A leucine on one of the target's helices lay in the middle of the binding site, its nonpolar side chain flanked by polar neighbours. The target was the Na+-translocating membrane potential-generating system MpsC domain-containing protein from Nitrospirota. All structures and binding outcomes described here were computed, not measured.

Target sequence: MSSGRTKGDMEAAMRTAVIKFEQEFMGRGPDDVKAFIVRDQVLIRLKGVLTPAERQLAKTADGIDMVKRLRQNLIAQGRDKLCEQISQITGVKATALFTDIDAQIGERVIVFALEKDLEALVR

Starting minibinder, 66 residues: SKLTEAEKEREIGEIVAKMLRQIKEFIDILEKNGPKLSPEEKRQHKREFYRKLDEGQEEIEEVERQ

Computed backbone of the complex, before any changes:
């Protein structure tokens, strides 16, 4: 059993870590973050991730492509740090990070692959 | 007097093109120089980049008010 940390406590801690990550690496914090522990994965859903300038640029196909490229480069800067934070919060090693952003709606998803089934370890 | 809709579209298009070039330049810095830049240097490049984008957004808003 975990040492006094519930599923909800971990999800809240991950939400906070992702908000701080977005502020540091993306130039603006998101409007909403939800974290879900699902077996050997953690799903993070972010809403409201674009700056006003990025929203303006995303009105065209070329702007959408460029905002996605920008965001891909920015997340690469902090990928290892974010994986380490997830590992520390959950006590289970995060071995991979999968992510994509939809510039038209301003939403991002992040999925962490974990070394083992975290959902079976928490309550 | 006010700008026509065609004039606004033309001016906004020029501002957007400039902003897209600025994004491309910033991406080039990260991809080509990133491994050699300190964390502070990266933060400074990022701050300057976002200032330029904010300026472009303000320019667009001003044209729209014409």
């Amino acid at each position: 059993m975990s040492s006094g940390r519930t599923k909800g406590d971990m999800e809240a801690a991950m939400r906070t870590a992702v908000i701080k990550f977005e502020q540091e690496f993306m130039g603006r914090g998101p409007d909403d973050v939800k974290a879900f522990i699902v077996r050997d994965q953690v799903l993070i859903r972010l809403k409201g991730v674009l700056t006003p300038a990025e929203r303006q640029l995303a009105k065209t196909a070329d702007g959408i492509d460029m905002v996605k490229r920008l965001r891909q480069n920015l997340i690469a800067q902090g990928r290892d740090k974010l994986c380490e934070q997830i590992s520390q919060i959950t006590g289970v090693k995060a071995t991979a990070l999968f992510t994509d952003i939809d510039a038209q709606i301003g939403e991002r998803v992040i999925v962490f692959a974990l070394e083992k089934d975290l959902e079976a370890l928490v309550r | 007097s006010k700008l026509t809709e065609a004039e606004k579209e033309r001016e906004i298009g020029e501002i957007v093109a400039k902003m897209l070039r600025q994004i491309k330049e910033f991406i080039d810095i990260l991809e080509k120089n990133g491994p050699k830049l300190s964390p502070e240097e990266k933060r400074q490049h990022k701050r300057e980049f976002y200032r330029k984008l904010d300026e472009g957004q303000e320019e667009i808003e001003e044209v729209e008010r014409q």

That leucine, target Leu70, was covered by Ile23, Phe26 and Ile27 from the binder's first helix and Phe49 from its second. Nearby, binder Val16, Met19 and Leu20 rested against target Leu57. Each candidate was built from, and compared with, the parent sequence, meaning the best design up to that point.

Binding-wise, the Ile23Trp variant was predicted to be impaired. Binder Ile23 had fitted against target Met66 and Leu70, whereas the tryptophan variant could not be placed reliably on the target. Both side chains are hydrophobic, so the likely difficulty was the bulk of the indole ring.

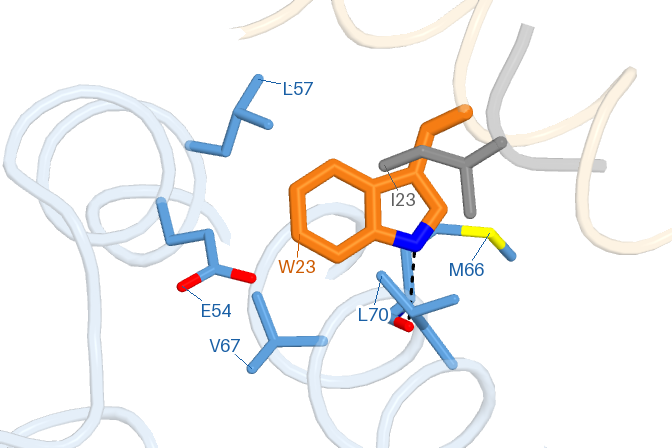
Ile23Trp beside target Leu57, Met66 and Leu70, with the old side chain in gray, the new one in orange and target residues in blue. The close-ups each come from a single predicted structure, whose polar contacts are dashed; the description keeps to bonds found in a majority of the models.

With Lys24Gln applied, predicted binding was enhanced, and this candidate became the parent sequence. Binder Lys24 had only grazed target Met66, while glutamine made a hydrogen bond to target Arg69. A neutral amide can accept such a bond from arginine, and it probably also relieved repulsion between like charges.

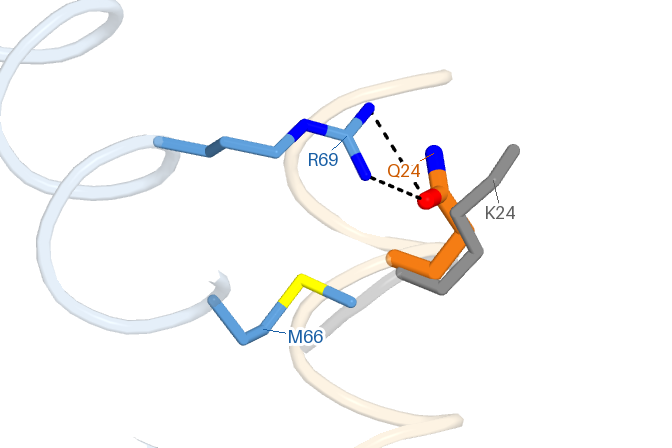
Lys24Gln with target Met66 and Arg69.

When the binder underwent Ile23Gln/Gln24Glu/Leu30Ser, its complex was expected to form far less readily. No dependable arrangement emerged. In the parent sequence, Ile23 covered target Met66 and Leu70, Gln24 bonded to target Arg69, and Leu30 made only glancing contact. Putting polar glutamine on a nonpolar patch was a plausible cause, though the substitutions were not separated.

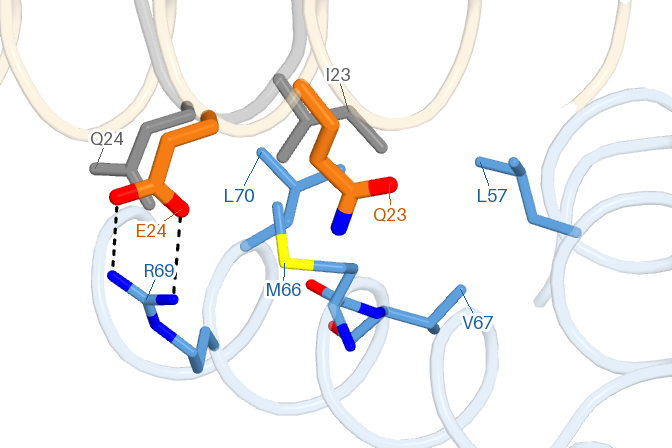
Ile23Gln and Gln24Glu near target Met66, Arg69 and Leu70.

In the Leu30Met mutant, modelled binding was about preserved, and the parent sequence stayed. Leucine had brushed target Asn73, Leu74 and Gln77. The flexible methionine settled against Gln77, but binder Lys42 lost its hydrogen bond to that same residue, so gain and loss may have cancelled.

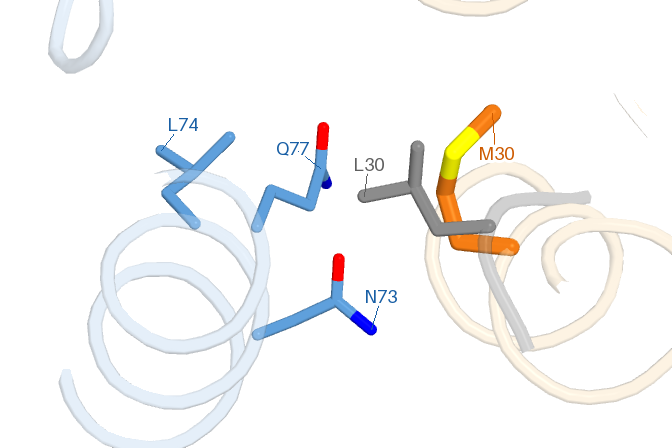
Leu30Met with target Asn73, Leu74 and Gln77.

In predicted binding, the Gln24His/Phe26Ser/Ile60Glu variant was severely impaired. Binder Gln24 had bonded to target Arg69, Phe26 had covered target Leu70 and Leu74, and Ile60 had leaned on target Gln56. The variant had no trustworthy placement, perhaps because small serine and charged glutamate were poor replacements for nonpolar surface.

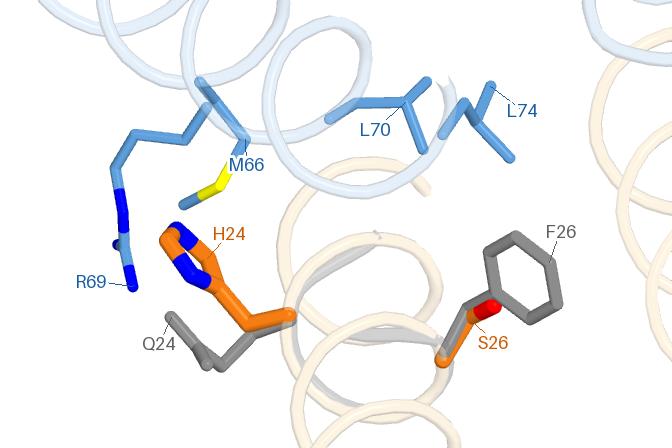
Gln24His and Phe26Ser, laid onto the parent sequence's pose, with target Arg69, Leu70 and Leu74.

With Ile27Leu/Pro39Met/Arg43His applied, computed binding was greatly enhanced, and all three substitutions entered the parent sequence. Binder Leu27 met target Arg69, Leu70 and Asn73, just as isoleucine had. Neither Pro39 nor Arg43 had held a steady contact, but Met39 now lay against target Phe25, while His43 touched target Glu24 and Phe25 and hydrogen-bonded to the glutamate. Binder Lys46 also reached Phe25, and Tyr50 gained contact with target Thr51 and a hydrogen bond to Glu54. The broader footprint of the second helix plausibly explained the gain, although no single substitution could be credited.

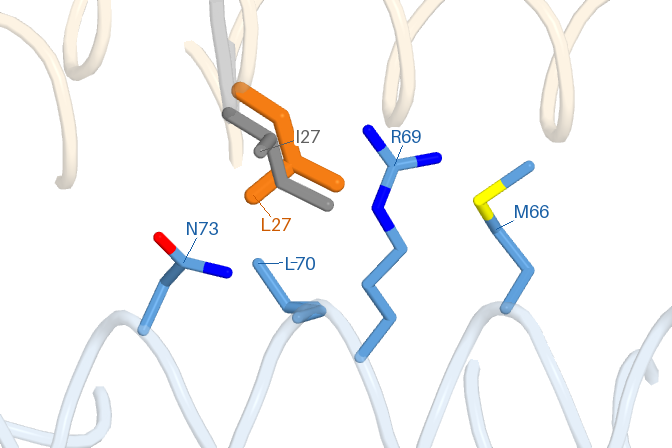
Ile27Leu with target Arg69, Leu70 and Asn73.

After Lys42Leu/Asp54Asn/Gln57Phe, the complex was predicted to form less readily. Binder position 42 lost its contact with target Gln77, and position 54 its faint touch on target Thr51 and Ala53. The binder also sat differently: Gln57 had rested on target Pro52 and Ala53, but Phe57 lay against target Leu43 and Arg45. The added hydrophobic groups may have encouraged a competing placement.

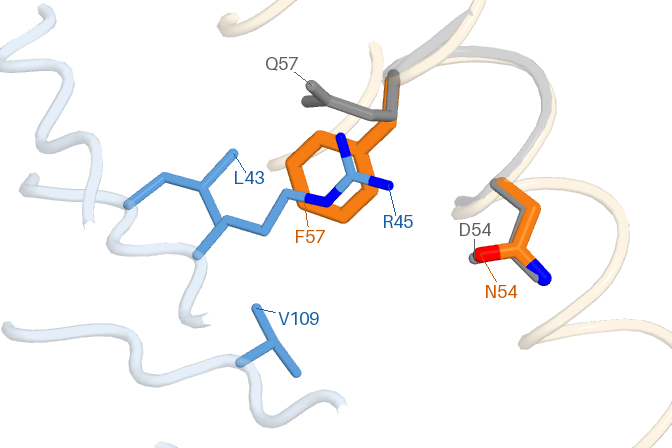
Gln57Phe and Asp54Asn, with the old binder laid onto the new pose, near target Leu43, Arg45 and Val109.

For the Met19Leu/Tyr50Pro/Gln57Leu mutant, predicted binding was sharply diminished, with no credible bound structure. Binder Met19 had contacted target Ala53 and Leu57, and binder Gln57 target Pro52 and Ala53. Tyr50 had spread across the site, hydrogen-bonding to target Glu54 and the backbone of target Met26. Proline cannot reproduce those bonds and tends to disrupt helices, making it the leading suspect.

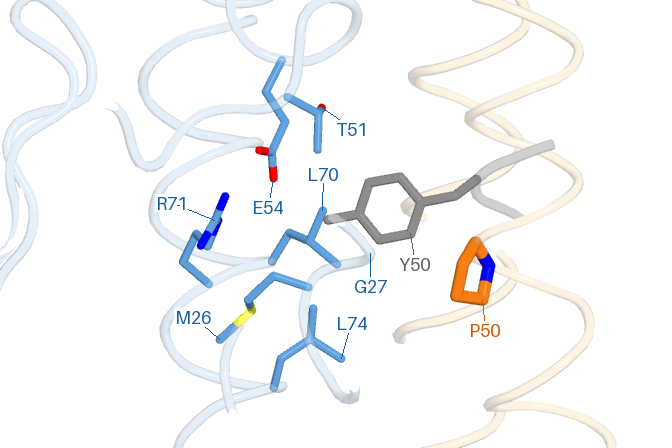
Tyr50Pro with target Met26, Gly27, Thr51, Glu54 and Leu74.

Binding-wise, the Leu27Glu/Asp54Ala/Gln57Asn variant was modelled as greatly impaired, and its position on the target was uncertain. Binder Leu27 had lain against target Arg69, Leu70 and Asn73, Asp54 had hardly made contact, and Gln57 had met target Pro52 and Ala53. A charge beside Leu70 and a shorter reach from binder position 57 could both have contributed.

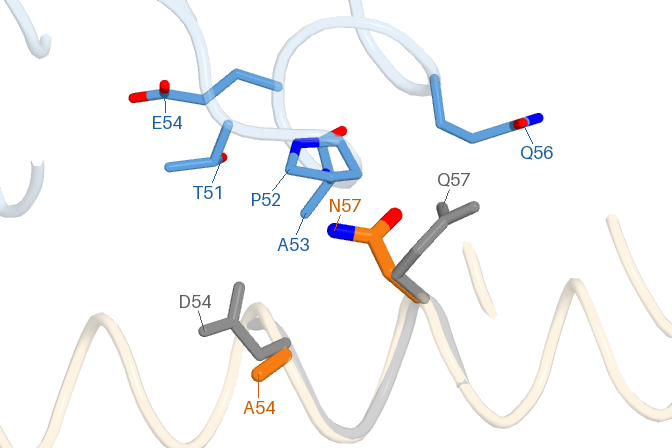
Gln57Asn and Asp54Ala, laid onto the parent sequence's pose, with target Thr51, Pro52 and Ala53.

With Leu27Ile/Met39Glu/Gln57Tyr applied, expected binding was much reduced. Binder Ile27 kept leucine's partners, and Tyr57 added target Gln56 to glutamine's. However, Glu39 abandoned target Phe25, binder His43 let go of target Glu24, and binder Met19 left target Ala53. Glutamate is a poor match for an aromatic surface next to another acid, which may have loosened that end of the second helix.

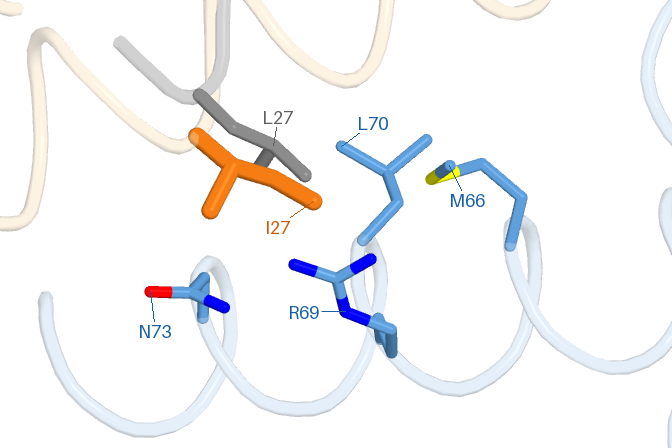
Leu27Ile with target Arg69, Leu70 and Asn73.

When the binder underwent Ile60Thr, its complex was predicted to form far less readily. Isoleucine had pressed against target Gln56, which the smaller, polar threonine scarcely reached. At the helix's other end, binder Met39 lost target Phe25 and His43 lost target Glu24, although binder Ile23 gained contact with target Leu70. One substitution had apparently shifted how the whole helix sat.

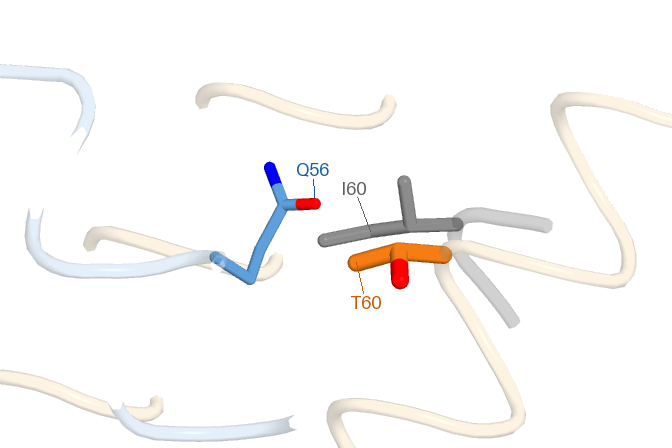
Ile60Thr with target Gln56.

In the His43Tyr/Lys46Leu/Gln57Ser mutant, computed binding was diminished. Binder Tyr43 retained histidine's contacts and added a hydrogen bond to target Lys81. Leu46 lay against target Phe25, Met26 and Leu74, but could not make lysine's bond to the backbone of target Glu24. The short Ser57 kept target Ala53 without Pro52, and binder Leu53 parted from target Leu57. These losses seemingly outweighed the additions.

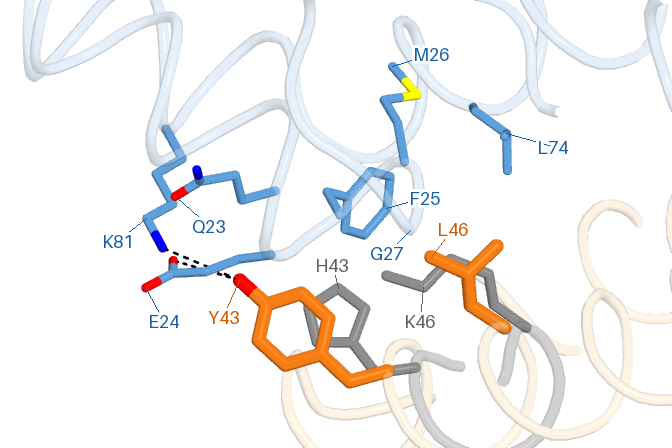
Lys46Leu and His43Tyr with target Glu24, Phe25, Met26, Leu74 and Lys81.

As for binding, the Phe49Tyr variant was predicted to be severely impaired. Binder Phe49 had rested on target Leu70, and adding just a hydroxyl left no convincing docked arrangement. That group probably entered a tight, nonpolar space, where it would give up water without finding a hydrogen-bond partner.

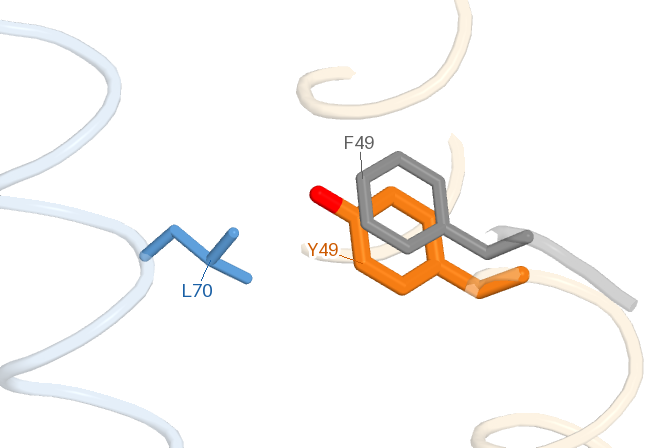
Phe49Tyr with target Leu70.

With Leu27Glu applied alone, modelled binding was reduced. In place of leucine's nonpolar contacts, glutamate lay along target Arg69, formed a salt bridge with it, and hydrogen-bonded to target Asn73 and the backbone of Leu70. These bonds may not have repaid the cost of stripping water from a charge. The larger drop with Leu27Glu/Asp54Ala/Gln57Asn suggested that the accompanying pair had done further harm.

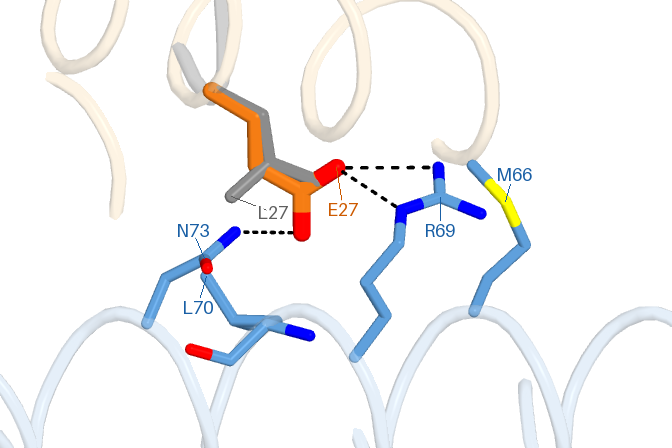
Leu27Glu with target Arg69, Leu70 and Asn73.

After Met19Phe/Met39Ser/Ile60His, the complex was expected to form far less readily, and no reliable placement was found. Binder Met19 had touched target Ala53 and Leu57, Met39 target Phe25, and Ile60 target Gln56. A rigid ring might have crowded the first patch while more polar residues weakened the others, but the effects could not be disentangled.

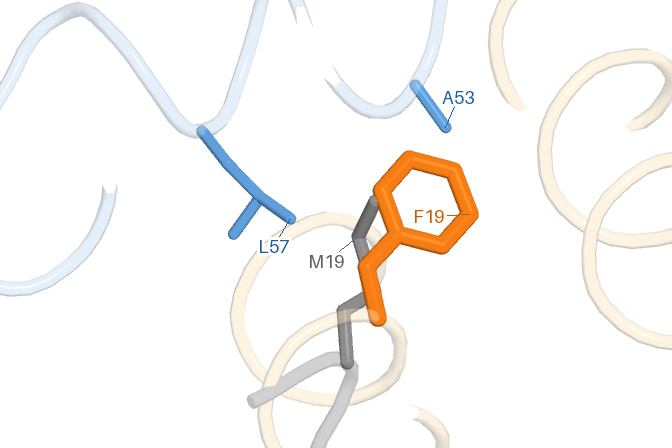
Met19Phe with target Ala53 and Leu57.

For the Glu11Lys/Phe49Leu/Ile60Val mutant, predicted binding was greatly enhanced, and it became the parent sequence. Binder position 11 had no steady contact before or after, Leu49 kept phenylalanine's contact with target Leu70, and Val60 only skimmed target Gln56. Binder Leu53 lost target Ala53 and Leu57, while Ile23 gained Leu70, as it had in some poorer candidates. The contacts did not explain so large a gain. Leucine may have fitted more comfortably, or Lys11 may have altered the binder's charge balance.

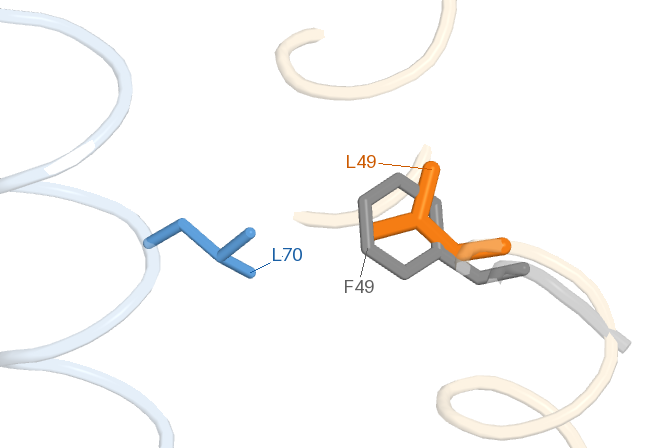
Phe49Leu with target Leu70.

Binding-wise, the Val16Asn/Phe26Tyr/His43Gln variant was computed to be essentially unchanged, and it was not carried forward. Where valine had made only light contact, binder Asn16 hydrogen-bonded to target Gln56 and met Leu57. Tyr26 kept the ring on target Leu70 and Leu74 and added bonds to Asn73 and Gln77. Conversely, Gln43 gave up histidine's hold on target Glu24 and Phe25, binder Lys46 lost its backbone bond and its contact with target Met26, and binder Met19 left target Ala53. Gains and losses appeared to balance.

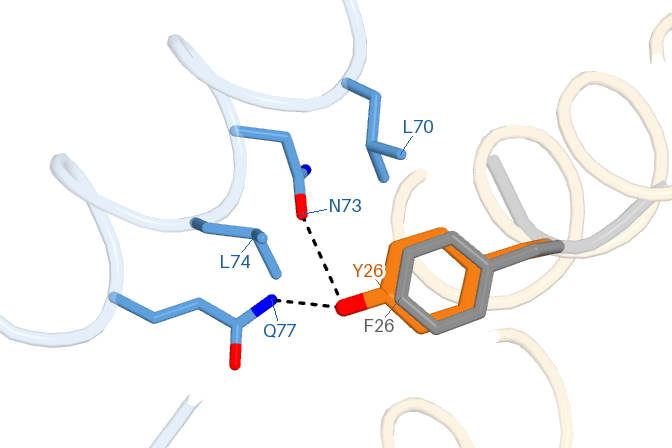
Phe26Tyr with target Leu70, Asn73, Leu74 and Gln77.

With Met19Leu/Gln24Glu/Leu49Trp applied, predicted binding was drastically reduced, and the binder could not be positioned with confidence. Its Met19 had contacted target Ala53 and Leu57, Gln24 had bonded to target Arg69, and Leu49 had met target Leu70. Crowding by tryptophan was plausible, but the other substitutions had also appeared only in poorly ranked combinations.

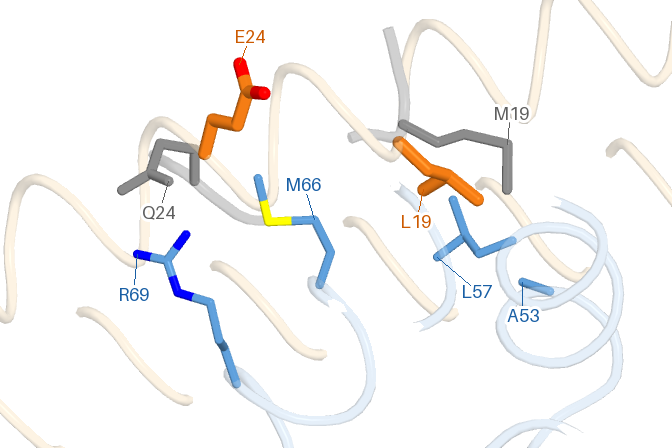
Met19Leu and Gln24Glu with target Ala53, Leu57, Met66 and Arg69.

The best design overall carried Glu11Lys/Lys24Gln/Ile27Leu/Pro39Met/Arg43His/Phe49Leu/Ile60Val. Its interface was confidently modelled, and its predicted binding ranked far above that of the starting design.

Final sequence: SKLTEAEKERKIGEIVAKMLRQIQEFLDILEKNGPKLSMEEKHQHKRELYRKLDEGQEEVEEVERQ

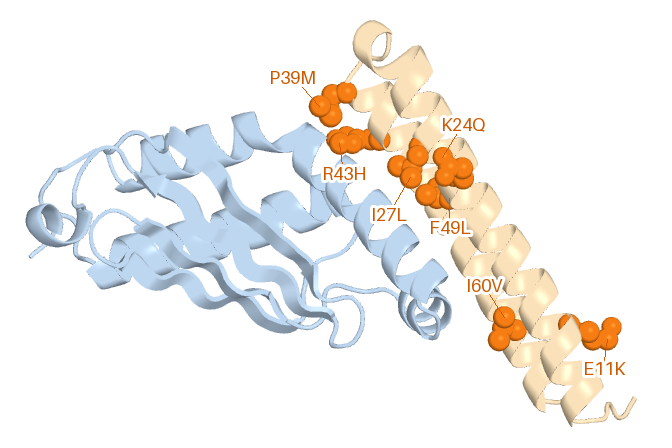
The whole final complex, with the target in pale blue, the binder in pale orange and side chains that differ from the start as orange spheres.

The predictions favored a hydrophobic binder face over target Leu57, Met66, Leu70 and Leu74, supplied by Met19, Leu20, Ile23, Phe26 and Leu49, with Leu27 alongside against target Arg69 and Asn73. Around this core they favored hydrogen-bonding side chains: binder Gln24 for target Arg69, Tyr50 for target Glu54 and Arg71, and His43 and Lys46 for target Glu24, though the bonds to Glu24 seemed replaceable by bonds elsewhere. Binder Met39 offered a flexible, nonpolar partner for target Phe25, while the long side chains of Lys42 and Gln57 reached target Gln77 and the Pro52 region, respectively. Binder position 60 suited isoleucine or valine. Many of these preferences rested on combined substitutions. The clearest things to avoid came from single ones: excess bulk at binder position 23, a lysine at 24 facing target Arg69, an acid at 27 even with a salt bridge available, and a hydroxyl at 49 or 60.